Q: What is the target, and where does the binder sit?

A: It is the serine/threonine-protein kinase mug51 from Schizosaccharomyces pombe. A nanobody is modelled against a patch of helices and loops that offers hydrophobic side chains, exposed backbone and some positive charges. All structures and effects on binding here are computed, not measured.

Q: Here is the target sequence: MPALLKINKKKNGQTKIDRLFSKRRKTSLAIEKNHSKASMCTGQSPLNIISYNVPPLIVLRNKTIRNSIEVLVEEMFRDIQMRQQTNVLVAQCPRMIVETQLIGLFQSNYTSVAEELEQSIRTGDIRRLYLNRSDKFCGESCLILRPEFDKLFTYYLCKFKDQEHIYTLIFKLHKLLIENPLPSYTSEELKFNWEERRLLISMGFLILAGTDSYGISLPNLGIFTHILRNSRNDLSNYLKKRPYREVIESSLYNRNVSVACKKKNEAFFGWKFRLCDAIGAGLVDSFMTTCGRAFRLTKKGLEMKF

And the starting nanobody: EVQLVESGGGLVQPGGSLTLSCAASGFTFSYYYLAWYRQAPGKKRELVAGITYGGDTVYMDSVKGRFTISRDNAKNSVYLQMNSLRAEDTAVYYCATDRGYSSSWYEGYFDYWGQGTLVTVSS

Structure prediction before any mutation:
């Protein structure tokens, strides 16, 4: 059989963390499971699955989550696949990482990472931001380090320096977020009236996530969101066309040049970061075969809307 | 030097149609968000429709189903097709643009504006 192909080898309304924890508890039960008995027994897939426990896609050298994010963000942005002329837009994109990329990177180890991450959010060293597509909540979150977060607020303060009402609003928001860092805020915690909150939502600094629950965002996340959408759509569309909707990892890496050459104005994360996101978002399953690591599109990945 | 020039405004009867055009120069058009805003006498300027460099669109509620924004990157132009016009659509219509990294249609982010074209809907 050609070395490439293949295949390998599969169960809410809960948070991604809850789903990851559920996956972790099920890992020992799933060693022989989920890639259905019918698929494995009938020889429908050419891939011979040998393990559902796979090594990490990216090996980290640092122990703290803050330092890990710094390294990952730098590597991820260096590895973005794009034509030269698109580089200018990506260079101005905020330096951050999708939370699903961390979930997919750490997999069963994410529980301890999540605890350290929440501590770093409470100190303000790391900020959780929510991606907004126009005025809709897209359901994904990203992590940004404090220096990059502060730099972006400084930019907007400078931009609106001659509009005192707007300047004061942004200044007060930034000060609040530094002095009382939370993953989300109630209206009482924000200390803005409804008119001010509505304006901050229209400007892209707040997202209303529930009746009295506000997430933090930034106005300049559009390029990052577009790259994430492109990366997910390209992977899903490619796997939909594969036999059994599965592929060997090495075959994906050989594809990069072809994708980059096809599309003007498009950018995609590098394959390792795309796959971390896809695993963490539940869009693919990963497993080991006799031909190497492989990925198979899940039902969620088949039905993805982004 | 970035320039935006609107055209296609005029007098039309209620229920009529117009197509507004905005010709852009002085920048890499395909990397910019483009929007139509309008301002009626004595009122604040308001977003009518917007289009991202990726082709996603937004519309104010009162024009959904009647107005269509489109862009032609080869001609560096954005268009607003306005159908089923009403008297309340009477305004000066402005083309505006912003770099393609904004995720908000807040008018304060748009650095470049055209001079506007008048649309009058009157019997």
């Amino acid at each position: 059989m050609p070395a490439l192909l293949k295949i390998n080898k599969k169960k809410n309304g809960q948070t991604k963390i809850d789903r990851l924890f559920s996956k972790r508890r099920k890992t020992s039960l799933a060693i022989e499971k989920n890639h259905s008995k019918a698929s494995m027994c009938t020889g429908q897939s050419p891939l011979n699955i040998i393990s559902y426990n796979v090594p990490p896609l990216i090996v980290l050298r640092n122990k703290t989550i803050r330092n890990s994010i710094e390294v990952l963000v730098e590597e991820m942005f260096r590895d973005i696949q794009m034509r030269q002329q698109t580089n200018v837009l990506v260079a101005q994109c905020p330096r951050m990482i999708v939370e699903t990329q961390l979930i997919g990177l750490f997999q069963s180890n994410y529980t301890s990472v999540a605890e350290e991450l929440e501590q770093s959010i409470r100190t303000g060293d790391i900020r959780r931001l929510y991606l907004n597509r126009s005025d809709k909540f897209c359901g994904e979150s990203c992590l940004i380090l404090r220096p990059e977060f502060d730099k972006l607020f400084t930019y907007y303060l400078c931009k609106f320096k001659d509009q005192e009402h707007i300047y004061t609003l942004i200044f007060k928001l930034h000060k609040l977020l530094i002095e009382n860092p939370l993953p989300s805020y109630t209206s009482e915690e924000l200390k803005f009236n409804w008119e001010e909150r509505r304006l901050l939502i229209s400007m892209g600094f707040l997202i209303l996530a529930g009746t009295d629950s506000y997430g933090i965002s930034l106005p300049n996340l559009g390029i990052f969101t577009h790259i994430l959408r492109n990366s997910r759509n390209d992977l899903s569309n490619y796997l939909k066309k594969r036999p059994y909707r599965e592929v060997i990892e090495s075959s994906l890496y050989n594809r990069n040049v072809s994708v980059a050459c096809k599309k003007k104005n498009e950018a995609f994360f590098g394959w390792k970061f795309r796959l971390c996101d896809a695993i963490g978002a539940g869009l693919v399953d990963s497993f080991m075969t006799t031909c190497g690591r492989a990925f198979r599109l899940t039902k969620k990945g088949l039905e993805m809307k982004f | 030097e970035v320039q935006l020039v609107e055209s296609g405004g005029g007098l039309v009867q209620p229920g009529g149609s117009l197509t507004l055009s905005c010709a852009a120069s002085g920048f890499t058009f395909s990397y910019y968000y483009l929007a139509w805003y309008r301002q009626a006498p004595g009122k604040k300027r308001e977003l009518v429709a917007g289009i991202t460099y990726g082709g996603d669109t937004v519309y104010m509620d009162s024009v959904k189903g009647r107005f269509t924004i489109s862009r032609d990157n080869a001609k560096n132009s954005v268009y607003l097709q306005m159908n089923s016009l009403r008297a309340e659509d009477t305004a000066v219509y402005y083309c505006a643009t912003d770099r393609g990294y904004s995720s908000s249609w807040y008018e304060g982010y748009f650095d470049y504006w055209g001079q506007g074209t008048l649309v009058t809907v009157s019997s």

With each chain numbered sequentially, not by an antibody scheme, what does the step Y33D/R99L do to the nanobody?

A: Predicted affinity is about unchanged, so the start remains the incumbent, the best design so far. Y33 in CDR1 and R99 in CDR3 only graze target G222 and Q92, respectively, and their replacements make no stable contact. The pose shifts: binder D56 gains a salt bridge to target K136, while binder Y31 leaves target L89 and binder S103 loses a hydrogen bond to target L218. These effects may cancel.

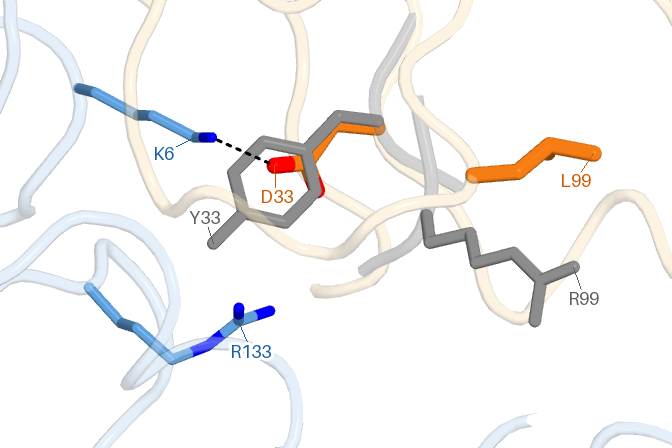
Y33D/R99L with the old binder overlaid on the new pose, showing old side chains in gray, new ones in orange, and target K6 and R133 in blue. Each close-up shows one of several predicted models, with close polar atoms joined by dashes; the text follows the consensus of the predictions, so the two can differ.

Q: What about Y33G/R99Y/Y112L?

A: It probably ranks worse and is set aside. Glycine gives up the faint touch on target G222, tyrosine merely brushes target Q92 as arginine did, and CDR3 position 112 has no lasting contact either way. The pose shifts and binder S103 loses its bond to the target L218 backbone, though that also happens in the neutral first step.

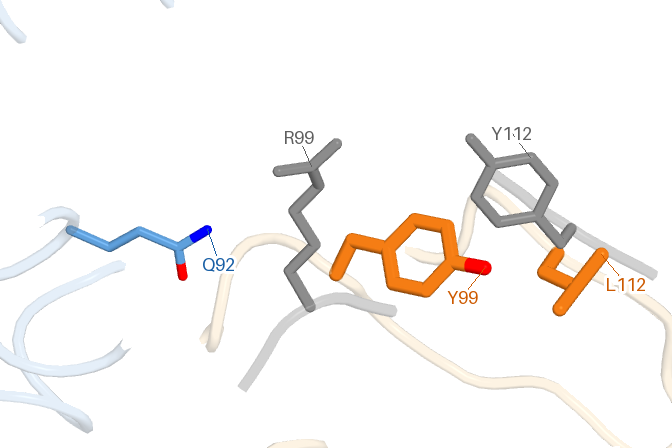
R99Y and Y112L, with target Q92.

Q: And Y33D/R99T/Y112L?

A: A large predicted loss, so the incumbent stays. No reliable pose emerges, and the sparse original contacts at these positions do not explain why.

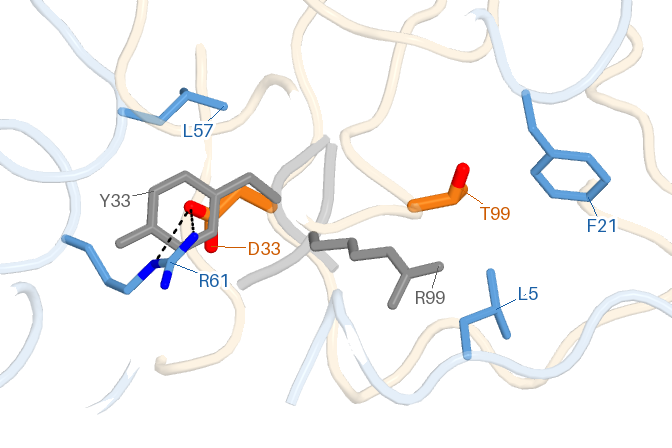
R99T and Y33D, with the old binder overlaid on the new pose and target L5, F21, L57 and R61.

Q: How does R99L/Y112L fare?

A: Predicted affinity is far higher, and this becomes the incumbent. Neither leucine holds a contact with the target. Elsewhere in CDR3, S102 gains a hydrogen bond to target Y156, while S103 loses its bonds to the backbone of target L218 and P219. The leucines may act indirectly by reshaping the loop, but neither can be credited alone.

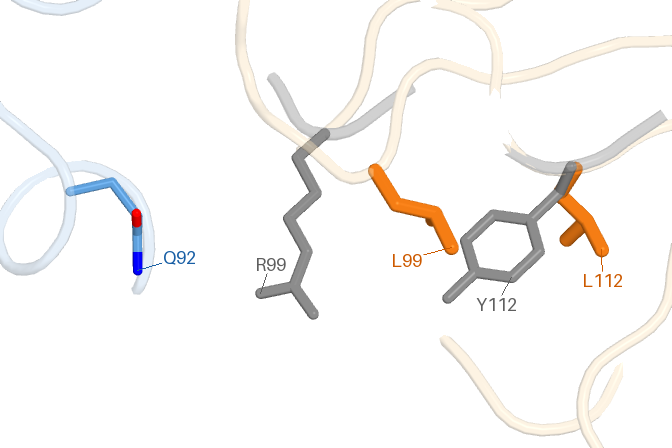
R99L/Y112L, with target Q92.

Q: On that background, what does Y33W do?

A: It is predicted to weaken binding and is dropped. Neither ring touches the target consistently, so contacts give no explanation. Tyrosine may simply fit the nanobody's own structure better.

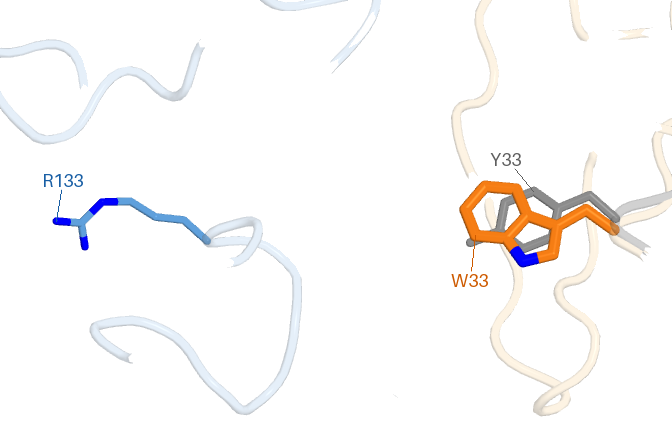
Y33W, with target R133.

Q: What comes of T28E/S30R/S103D?

A: It ranks worse, leaving the incumbent in place. In CDR1, position 28 makes no stable contact, while R30 rests against target N265, which serine only skimmed. D103 turns glancing contacts into packing against target N220 and G222, plus hydrogen bonds to the G222 and I223 backbone. Binder S102 also gains a backbone bond to target N220. However, binder D56 loses its salt bridge to target R229, which may help outweigh those additions.

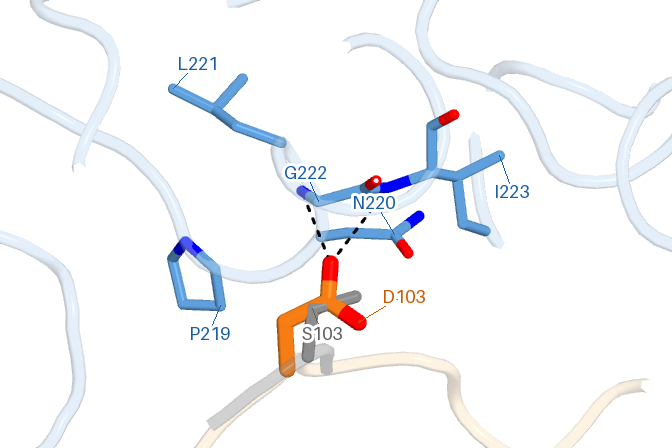
S103D, with target P219 through I223.

Q: How about Y33D/S104T?

A: Predicted affinity is far lower, and the pair is discarded. Binder S104 originally hydrogen-bonds to the backbone of target S202. The variant has no dependable pose, so the loss cannot be traced to either change.

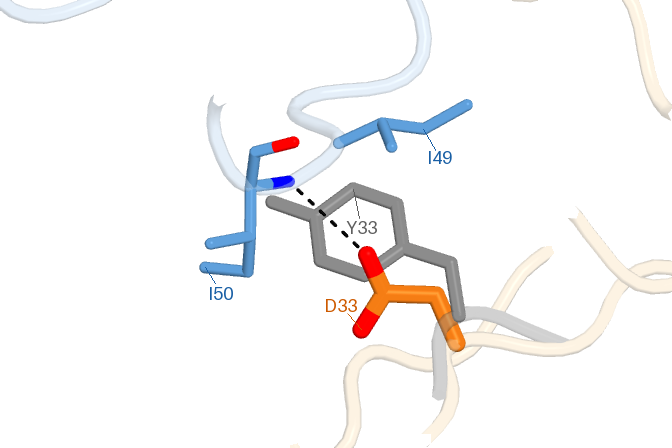
Y33D, with the old binder overlaid on the new pose and target I49 and I50.

Q: And Y33D/Y109W?

A: This is predicted to impair binding severely and is not kept. Y109 in CDR3 nestles among target Y156, K159, F160, M203 and P219, and hydrogen-bonds to the M203 backbone. Tryptophan might fit poorly there, but the variant cannot be placed with confidence, and Y33D may contribute.

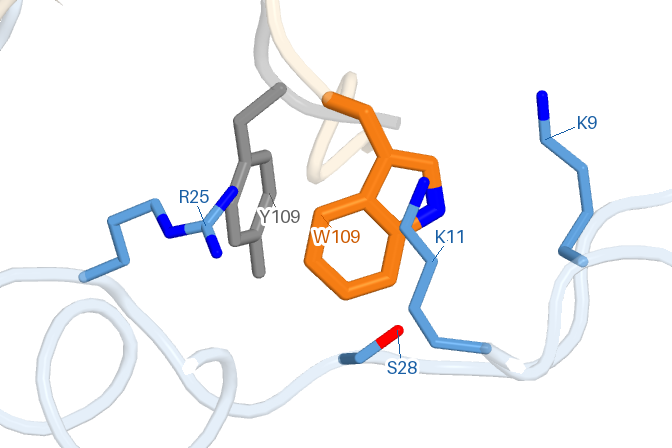
Y109W, with the old binder overlaid on the new pose and target K9, K11, R25 and S28.

Q: What happens with Y33W/L99T/S104G?

A: It ranks far worse, so the incumbent holds. Positions 33 and 99 still lack stable contacts. Glycine loses serine's hydrogen bond to target S202, whose backbone bonds instead to those of binder W105 and Y106. The salt bridge from binder D111 to target K159 also disappears. This suggests a rearranged CDR3, without singling out one change.

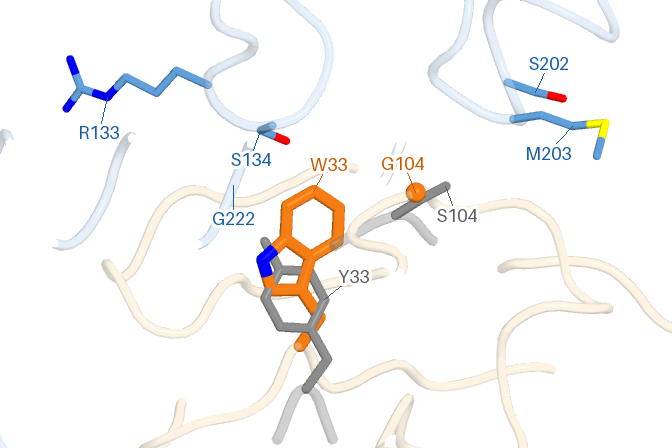
S104G and Y33W, with target R133, S134, S202, M203 and G222.

Q: What does T28E/S30R/Y101F/S103D give?

A: A slight predicted gain, and all four changes are carried forward. E28, R30 and D103 behave as in the earlier T28E/S30R/S103D step. F101 in CDR3 keeps tyrosine's packing against target V88, L89, Q92 and I223. Binder S102 now leans on target Y156, and binder D56 loses a salt bridge to target R133 rather than R229. Only Y101F separates the two steps, so it accounts for the difference, perhaps because this largely hydrophobic patch prefers a ring without a hydroxyl.

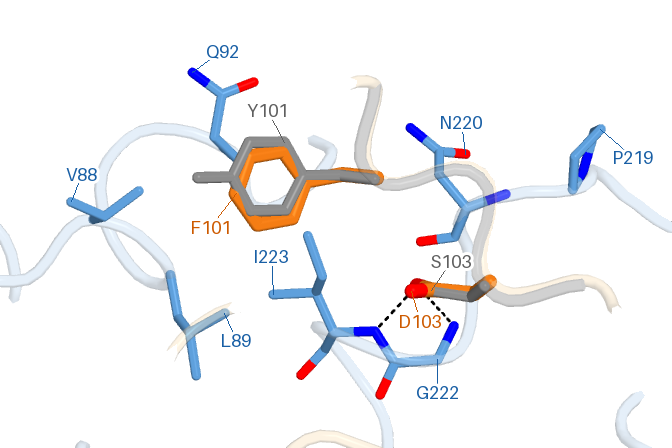
Y101F and S103D, with target V88, L89, Q92, P219, N220, G222 and I223.

Q: What about S104H?

A: It is predicted to strengthen binding and joins the incumbent. Serine's bond to target S202 gives way to hydrogen bonds with target N132 and the P219 backbone, and the ring lies against target N132, M203, G204 and P219. Histidine seems to suit this spot by filling space while still offering polar atoms.

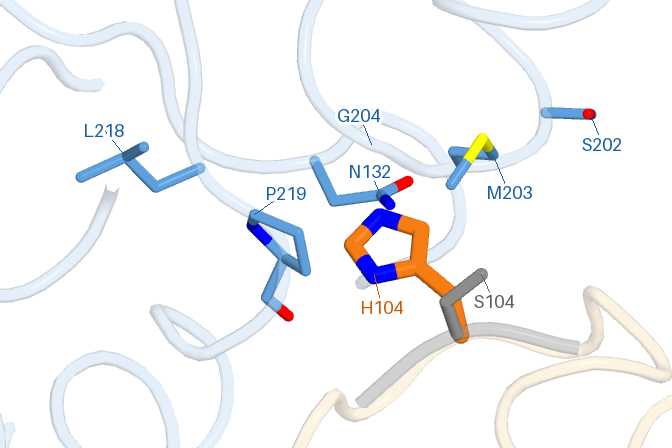
S104H, with target N132, S202, M203, G204, L218 and P219.

Q: How does Y33M/T52H/D103S compare?

A: Predicted affinity is slightly lower, so nothing is adopted. Position 33 still has no stable contact, H52 in CDR2 picks up a faint one with target S134, and binder Y31 gains packing against target N87. S103 stays against target G222 but lacks aspartate's hydrogen bond to the I223 backbone. That is a plausible cost, since carboxylates pair well with backbone NH groups, though this step does not isolate it.

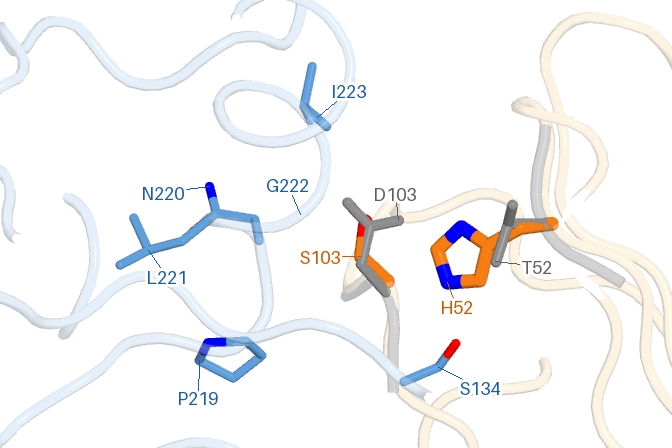
D103S and T52H, with target S134 and P219 through I223.

Q: What is the effect of Y109V?

A: A large predicted loss, so tyrosine stays. No trustworthy pose remains. Valine is probably too short to span the patch around target F160 and M203, and its side chain cannot form a hydrogen bond.

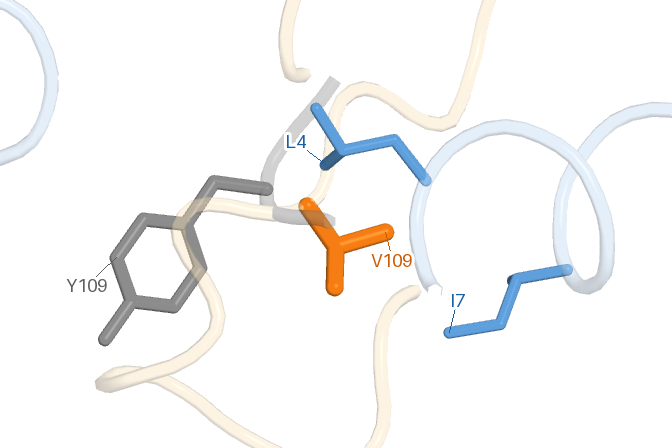
Y109V, with the old binder overlaid on the new pose and target L4 and I7.

Q: And F101Y?

A: It probably ranks worse, and phenylalanine is retained. Tyrosine keeps contact with target Q92 and I223 but loses V88 and L89. Binder S102 gains a backbone bond to target N220, while binder H104 loses its hydrogen bonds to target N132 and P219. The hydroxyl may push the ring off the hydrophobic patch and disturb the loop.

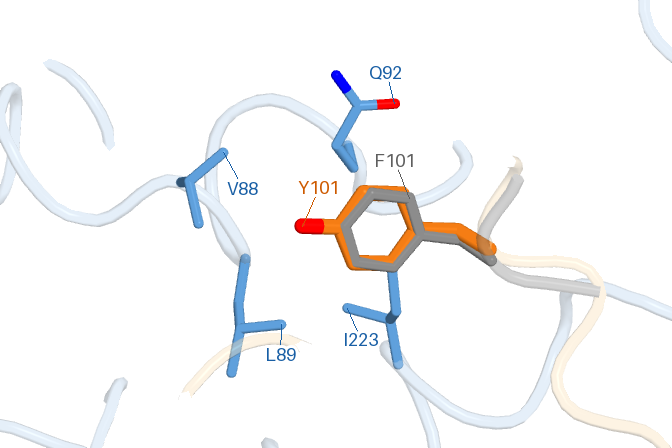
F101Y, with target V88, L89, Q92 and I223.

Q: Which design ranks best overall?

A: The one carrying T28E/S30R/R99L/Y101F/S103D/S104H/Y112L, with predicted affinity far higher than the start: EVQLVESGGGLVQPGGSLTLSCAASGFEFRYYYLAWYRQAPGKKRELVAGITYGGDTVYMDSVKGRFTISRDNAKNSVYLQMNSLRAEDTAVYYCATDLGFSDHWYEGYFDLWGQGTLVTVSS

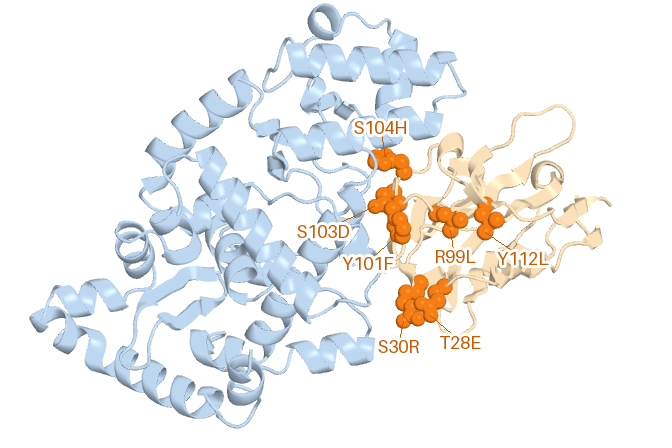
The final complex, with the target pale blue, the binder pale orange and side chains that differ from the start as orange spheres.

Q: What does this target want from a binder?

A: The predictions favor aromatic rings on its hydrophobic patches: binder Y106 and Y109 against target F160 and M203, and binder Y31, Y53 and F101 around target V88, L89 and I223. They also favor hydrogen bonds to exposed target backbone, from histidine at binder 104 and, less certainly, aspartate at 103. The binder's small, polar S102 bonds to target Y156, and its acidic D56 and D111 pair with target R229 and K159, respectively. Leucines at binder 99 and 112 are favored together, apparently indirectly.

The predictions argue against shrinking binder Y109 to valine, and probably against restoring the hydroxyl at 101. They also favor keeping Y33 despite its scant contact: no variant replacing it ranks better, although only Y33W tests that position alone.